# Recognition of Listeria TnpV by a nanobody

The nanobody covers a mostly helical surface of the Listeria protein TnpV, where a small nonpolar patch lies among lysine and arginine side chains, with a tyrosine and glutamates nearby. All structures and binding effects described here come from computation rather than measurement.

Target sequence: MTESNLKMSYREENGNLLPEIETSEEMMPIGKIGKLIQLKWEKEKSLQVMKWKLNGNYLQEVKRMEIQVQDKINQYYEKLVTKESLPTEMEPLARAKRLKSLRMQAEEIILNQL

Starting nanobody sequence: EVQLVESGGGVVQPGGSLRLSCAASGFTVRNSFLYWYRQAAGIERELIAAIEDLDHIRYVDSVKGRFTISRDNSENTMYLQMNSLRAEDTGLYYCATILFSPSDDIAYYWGQGTLVTVSS

Predicted starting complex, target first:
Amino acid sequence: MTESNLKMSYREENGNLLPEIETSEEMMPIGKIGKLIQLKWEKEKSLQVMKWKLNGNYLQEVKRMEIQVQDKINQYYEKLVTKESLPTEMEPLARAKRLKSLRMQAEEIILNQL
Amino acid sequence: EVQLVESGGGVVQPGGSLRLSCAASGFTVRNSFLYWYRQAAGIERELIAAIEDLDHIRYVDSVKGRFTISRDNSENTMYLQMNSLRAEDTGLYYCATILFSPSDDIAYYWGQGTLVTVSS
């Protein structure tokens, strides 16, 4: 129950809580990037993970980091796409494959910096 | 099951406007690659507008400034607003998506098409 100074991430029930600010979106599902963050942190930062679990806010911290990581991935991906300068007339399926490849490159680069 | 259903086609005079809708089910339009194609009689389908990754939008030159692609995530629907219609815009309009599977298979999914006729 991390309902303290506001913040975040409590169970939500149509506006019941604690988050204080802005608060209503506390429980968001952990996505693929969040699961990777959990795996890395549990292997490499087990003491920090234990502190967060004792404070009751581990999944909230994972979700916050997932959002930050996704934003960094998006920014790096945009740089890669701009540098690639894919032709406007490129066939859409081929274009989609190339864009996915650039997204995967951006993910690999950013996730290796965790 | 992935489905796309277009609507909003019809007969309109040159210079007129139409708004096409593409209702999606079986996937969400949020963050999806979304396309409008058109096909005139005797010609291959041509891409005319796209929303791609991170909501980047692009158009072929023949429709720039006249057509606008958009989506409404809450209704899980994509749209094509067509203004200043010309006779050469006559054709069957399809919405489409490209979806990626966990095994990296990539495939188009298509709607059935809606007919737009621009006639004087």

Numbering runs sequentially along each chain and follows no antibody scheme. The target's P92, L93, A96 and L99 form the nonpolar patch, which the binder covers with CDR1 and CDR3. CDR2 meets the target's R95, R103 and the helical stretch bearing N74, Y77 and E78. Each variant is compared with the parent sequence, meaning the best design so far.

1. The binder takes two substitutions, Y to V at position 35 and R to Q at position 58. Y35 rests on the target's P92, while R58 hydrogen-bonds to the target backbone at T88 and lies against R95 despite their like charges. Predicted binding is weaker, and both are dropped. No reliable bound structure emerges, so neither can be singled out.

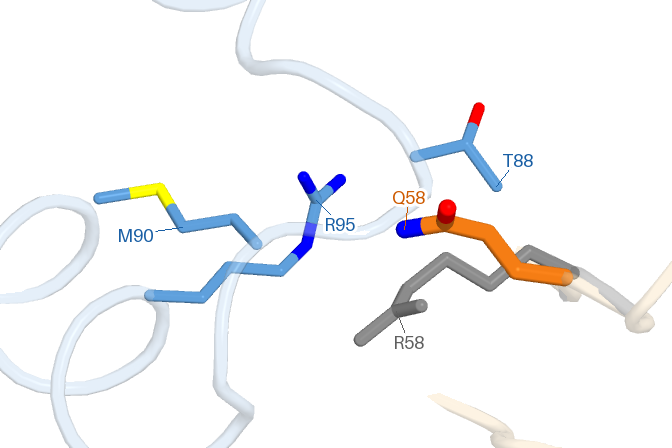
R to Q at position 58, overlaid on the parent's pose near target T88, M90 and R95, with the old side chain gray, the new one orange and target residues blue. Throughout, dashed lines are the polar contacts of just the one model drawn; only those that persist from model to model count as bonds in the text.

2. R to S at position 58 alone replaces the arginine that touches the target's T88 and R95. The substitution is predicted to be harmless, and the parent sequence stands. Serine makes no lasting contact, and the binder's H56 loses its hydrogen bond to target E78. Relief of charge repulsion may offset these losses.

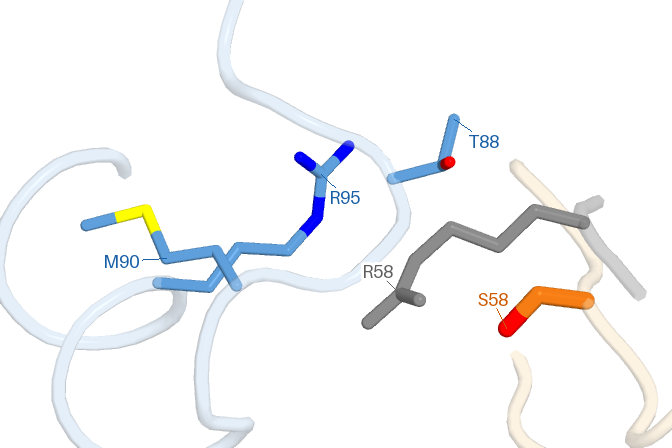
R to S at position 58, near target T88, M90 and R95.

3. E to Q at position 52 accompanies I to T at position 106. E52 forms a salt bridge with the target's R95, and I106 lies against its L93 and K97. Predicted binding is little changed, so neither is kept. The binder shifts: Q52 still touches R95, and T106 adds target A96. The binder's D53 leaves target Y77 and R103 to pair with R95, perhaps compensating for the lost bridge.

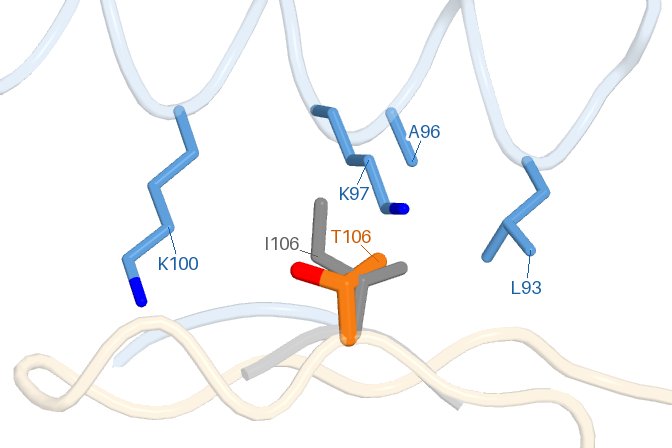
I to T at position 106, with the old binder overlaid on the new pose, near target L93, A96 and K97.

4. Y to D at position 35 replaces the ring that rests on the target's P92. This is predicted to be harmful, and tyrosine stays. The variant cannot be placed with confidence, but a short, charged side chain is probably a poor partner for proline's nonpolar ring.

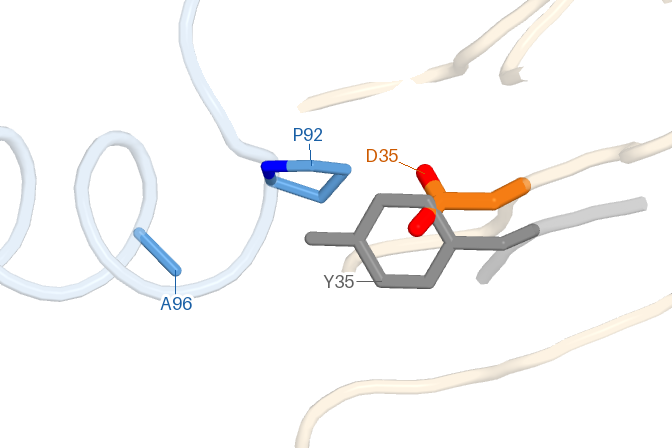
Y to D at position 35, beside target P92 and A96.

5. Y to E at position 108 alters a CDR3 residue that hydrogen-bonds to the target's E91 and leans on L93. The substitution is predicted to be tolerated, though it is not retained. Glutamate holds neither contact, which suggests that the tyrosine contributes little.

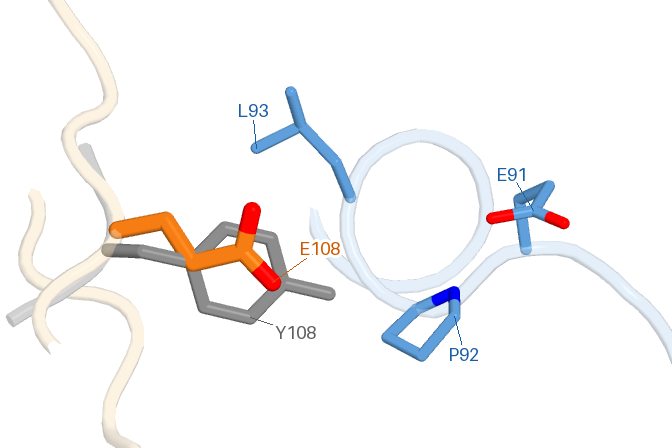
Y to E at position 108, near target E91, P92 and L93.

6. This variant combines D to W at position 104 with Y to L at position 108. D104 has no stable partner, whereas Y108 meets the target's E91 and L93. Predicted binding stays about level, and the parent sequence remains. Neither new side chain engages the target steadily, so the added nonpolar surface appears to go unused.

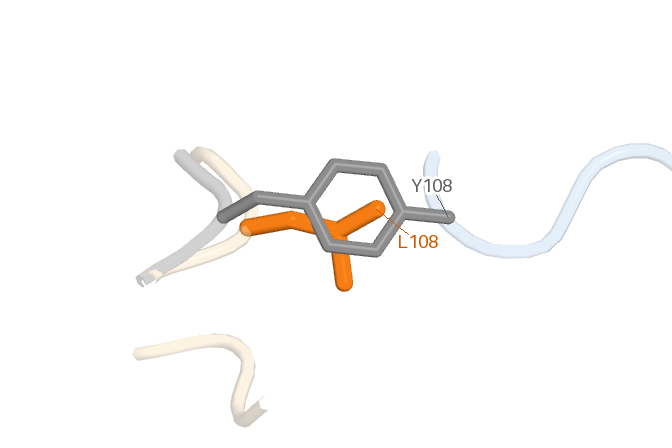
Y to L at position 108, with the old binder overlaid on the new pose and no target residue close enough to draw.

7. E to Y at position 52 exchanges the acidic partner of the target's R95 for an aromatic ring. The modelled interface deteriorates, and glutamate is kept. There is no dependable pose to inspect, although lost charge pairing and added bulk are both plausible causes.

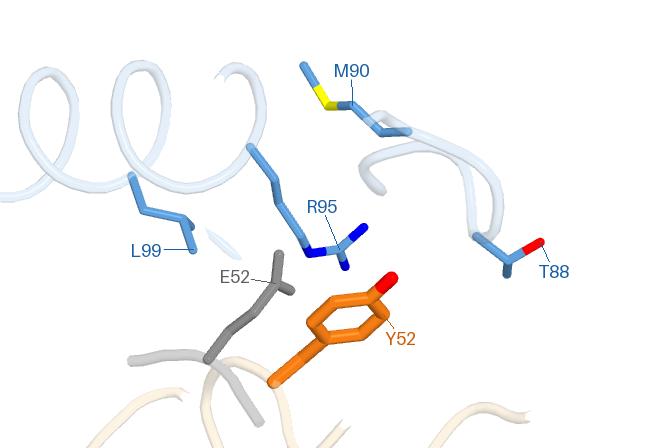
E to Y at position 52, near target T88, M90, R95 and L99.

8. I to D at position 106 comes with Y to I at position 108. Both old residues touch the target's L93, with I106 also reaching K97 and Y108 reaching E91. The pair is predicted to be tolerated but is not carried forward. D106 stays against K97 and forms a salt bridge with target K100, while I108 only grazes L93. The new charge pair may balance the lost packing.

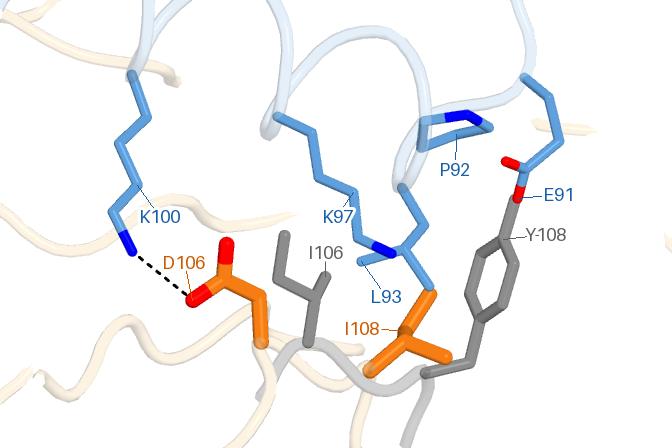
I to D at position 106 and Y to I at position 108, near target E91, L93, K97 and K100.

9. D to G at position 53 is joined by F to Y at position 100. D53 hydrogen-bonds to the target's Y77 and pairs with R103, and F100 covers target A96 and K100. Predicted binding is weaker, and both are discarded. With no trustworthy pose, the cause could be the missing side chain at 53, the added hydroxyl at 100, or both.

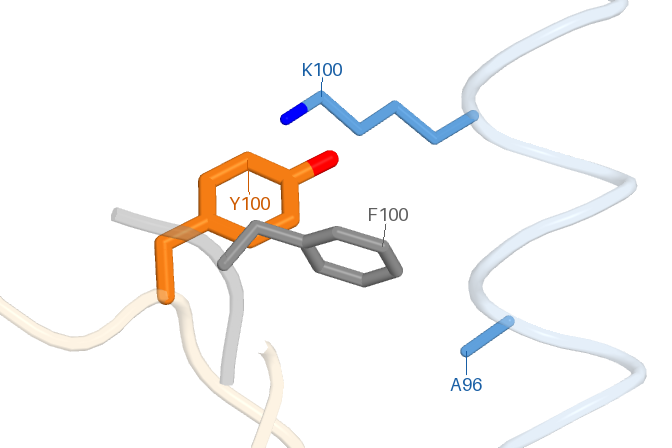
F to Y at position 100, beside target A96 and K100.

10. Y to R at position 108 replaces the tyrosine touching the target's E91 and L93. The modelled interface improves, and this variant becomes the parent sequence. Arginine forms a salt bridge with E91 while still lying against L93, and the binder's I106 gains target A96. A long, positive side chain probably suits this spot because it serves acidic and nonpolar neighbours at once, as glutamate, leucine and isoleucine cannot.

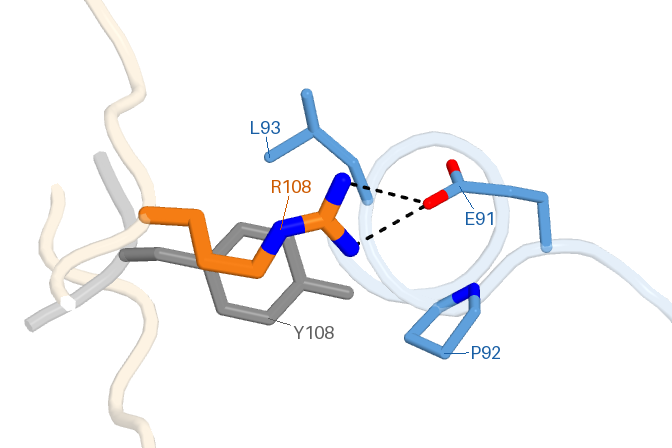
Y to R at position 108, near target E91, P92 and L93.

11. The substitutions are L to N at position 54 and F to I at position 100. L54 sits against the target's N74, Y77 and E78, and F100 against A96 and K100. Together they are predicted to be harmless, and the parent sequence stands. N54 keeps Y77 and hydrogen-bonds to E78, while I100 retains the ring's partners. Gains and losses elsewhere appear to cancel.

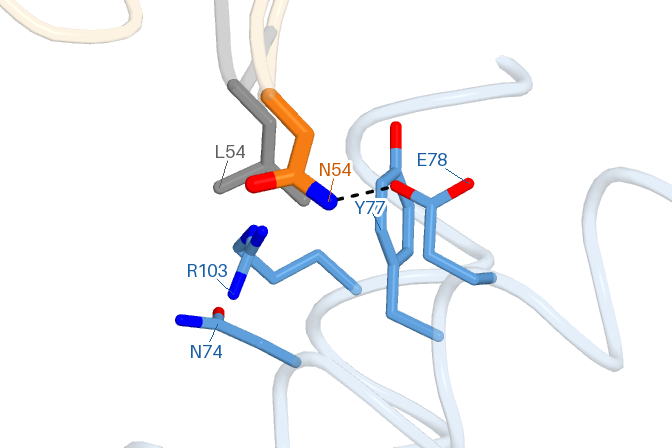
L to N at position 54, near target N74, Y77 and E78.

12. E to Q at position 52 now accompanies I to L at position 106. E52 pairs with the target's R95, and I106 touches L93, A96 and K97. Predicted binding is far weaker, with no reliable pose, and neither is retained. Loss of the salt bridge may matter, but Q52 is tolerated in variant 3, so the leucine or the altered parent sequence probably plays a part.

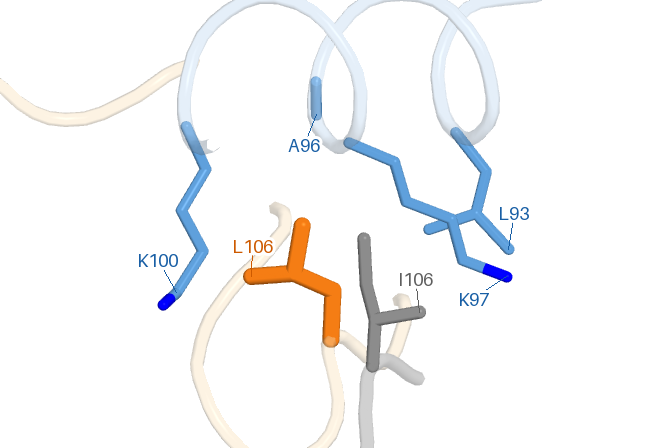
I to L at position 106, near target L93, A96, K97 and K100.

13. L to F at position 54 is paired with R to L at position 108. L54 contacts the target's N74, Y77 and E78, while R108 engages E91 and L93. The combination is predicted to be severely damaging and is set aside. No binding geometry is well supported. Leucine cannot form the salt bridge to E91, and phenylalanine may crowd the helix, but their effects cannot be separated.

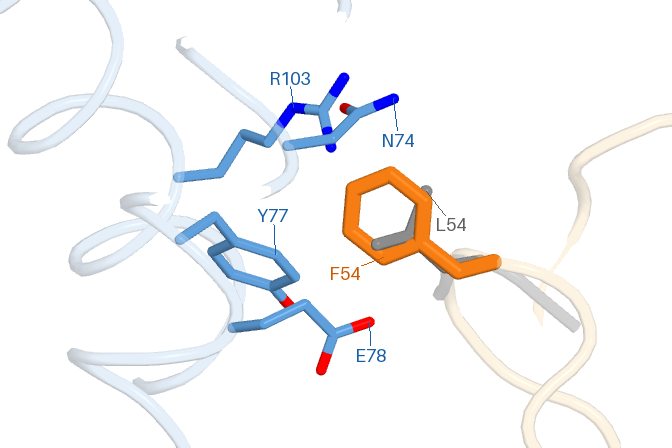
L to F at position 54, overlaid on the parent's pose near target N74, Y77 and E78.

14. CDR3 receives D to G at position 104 and I to A at position 106. D104 makes no lasting contact, and I106 lies against the target's L93, A96 and K97. Predicted binding is stronger, and both enter the parent sequence. G104 has no steady partner and A106 touches only K97, but the binder's F100 now reaches K97 too, and its E52 settles against target R95. A slimmer, more flexible loop may let other residues seat better, though neither substitution can be credited alone.

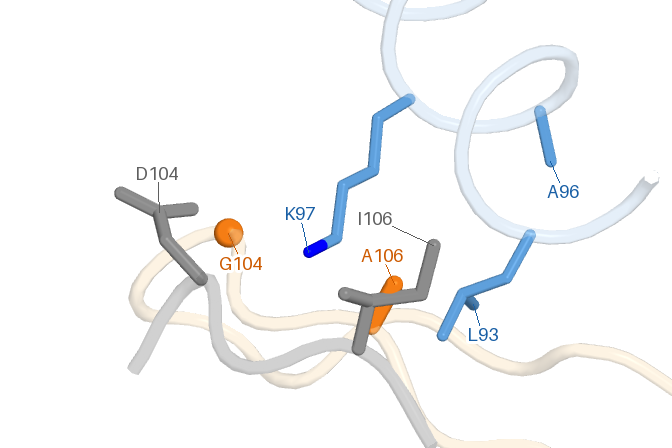
I to A at position 106 and D to G at position 104, with target L93, A96 and K97.

15. I to L at position 98 moves a branch in the side chain that covers the target's P92, L93 and A96. The modelled interface deteriorates, so isoleucine stays. Leucine keeps only L93, while the binder's Y35 and A106 lose touch with target P92 and K97, respectively. Since the two residues are isomers, shape is the likely explanation.

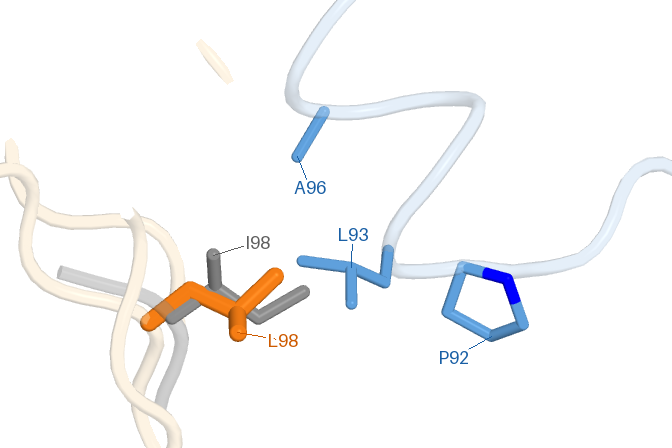
I to L at position 98, beside target P92, L93 and A96.

16. This variant carries F to W at position 33 and E to W at position 52. F33 rests on the target's A96 and L99, and E52 pairs with R95. Predicted binding is much weaker, and both are dropped. No convincing pose is found. The large rings may not fit, and the acidic partner of R95 is gone, but the share of each substitution is unknown.

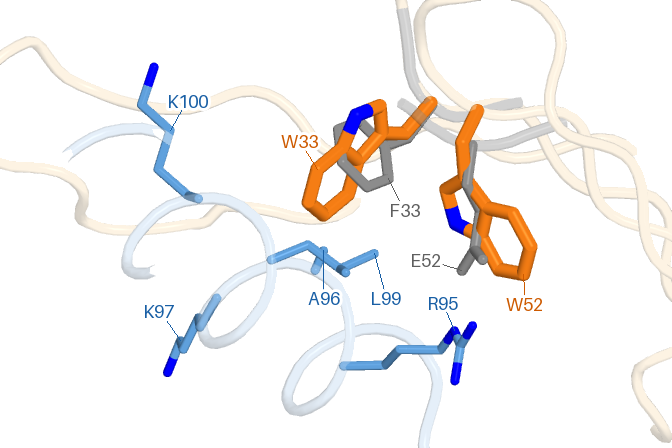
F to W at position 33 and E to W at position 52, overlaid on the parent's pose near target R95, A96 and L99.

17. D to L at position 53 replaces the aspartate that hydrogen-bonds to the target's Y77 and forms a salt bridge with R103. The substitution is predicted to be advantageous and is kept. Leucine lies against both residues, although the binder's R58 loses its bond to target T88 and its I98 leaves target P92. The tyrosine ring and arginine's hydrocarbon stem may suit a nonpolar partner, which sheds water more readily than aspartate.

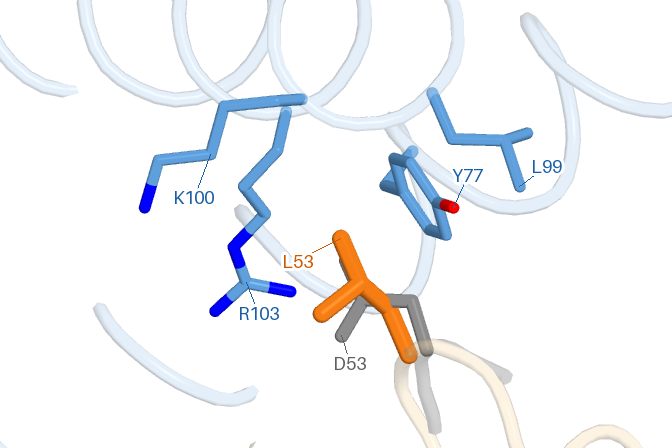
D to L at position 53, near target Y77, L99, K100 and R103.

Variant 17 is the best design overall, carrying L53, G104, A106 and R108. Its predicted binding is far stronger than that of the starting nanobody, and its interface is modelled with moderate confidence.

Final sequence: EVQLVESGGGVVQPGGSLRLSCAASGFTVRNSFLYWYRQAAGIERELIAAIELLDHIRYVDSVKGRFTISRDNSENTMYLQMNSLRAEDTGLYYCATILFSPSGDAARYWGQGTLVTVSS

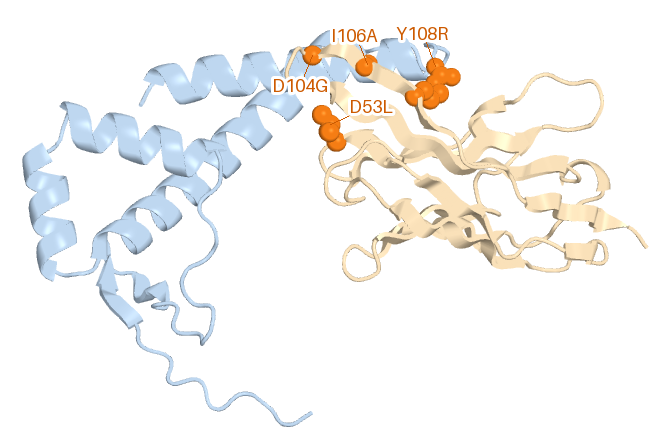
The final complex, with the target pale blue, the binder pale orange and side chains that differ from the start as orange spheres.

Against this target, the predictions favor a well-fitted nonpolar centre flanked by selected charge pairs. The binder's F33, I98 and F100 cover the target's L93, A96 and L99, with isoleucine preferred to leucine at 98. Leucines at 53 and 54 cover target Y77. An acid at 52 meets target R95, and arginine at 108 meets target E91. Small residues at 104 and 106 are favored as a pair, while position 58 tolerates serine.

The predictions disfavor aspartate in place of the binder's Y35 and large aromatic residues at 52, and they suggest caution in removing R108. An available salt bridge is not always the best choice: beside the target's Y77 and R103, they favor leucine over aspartate.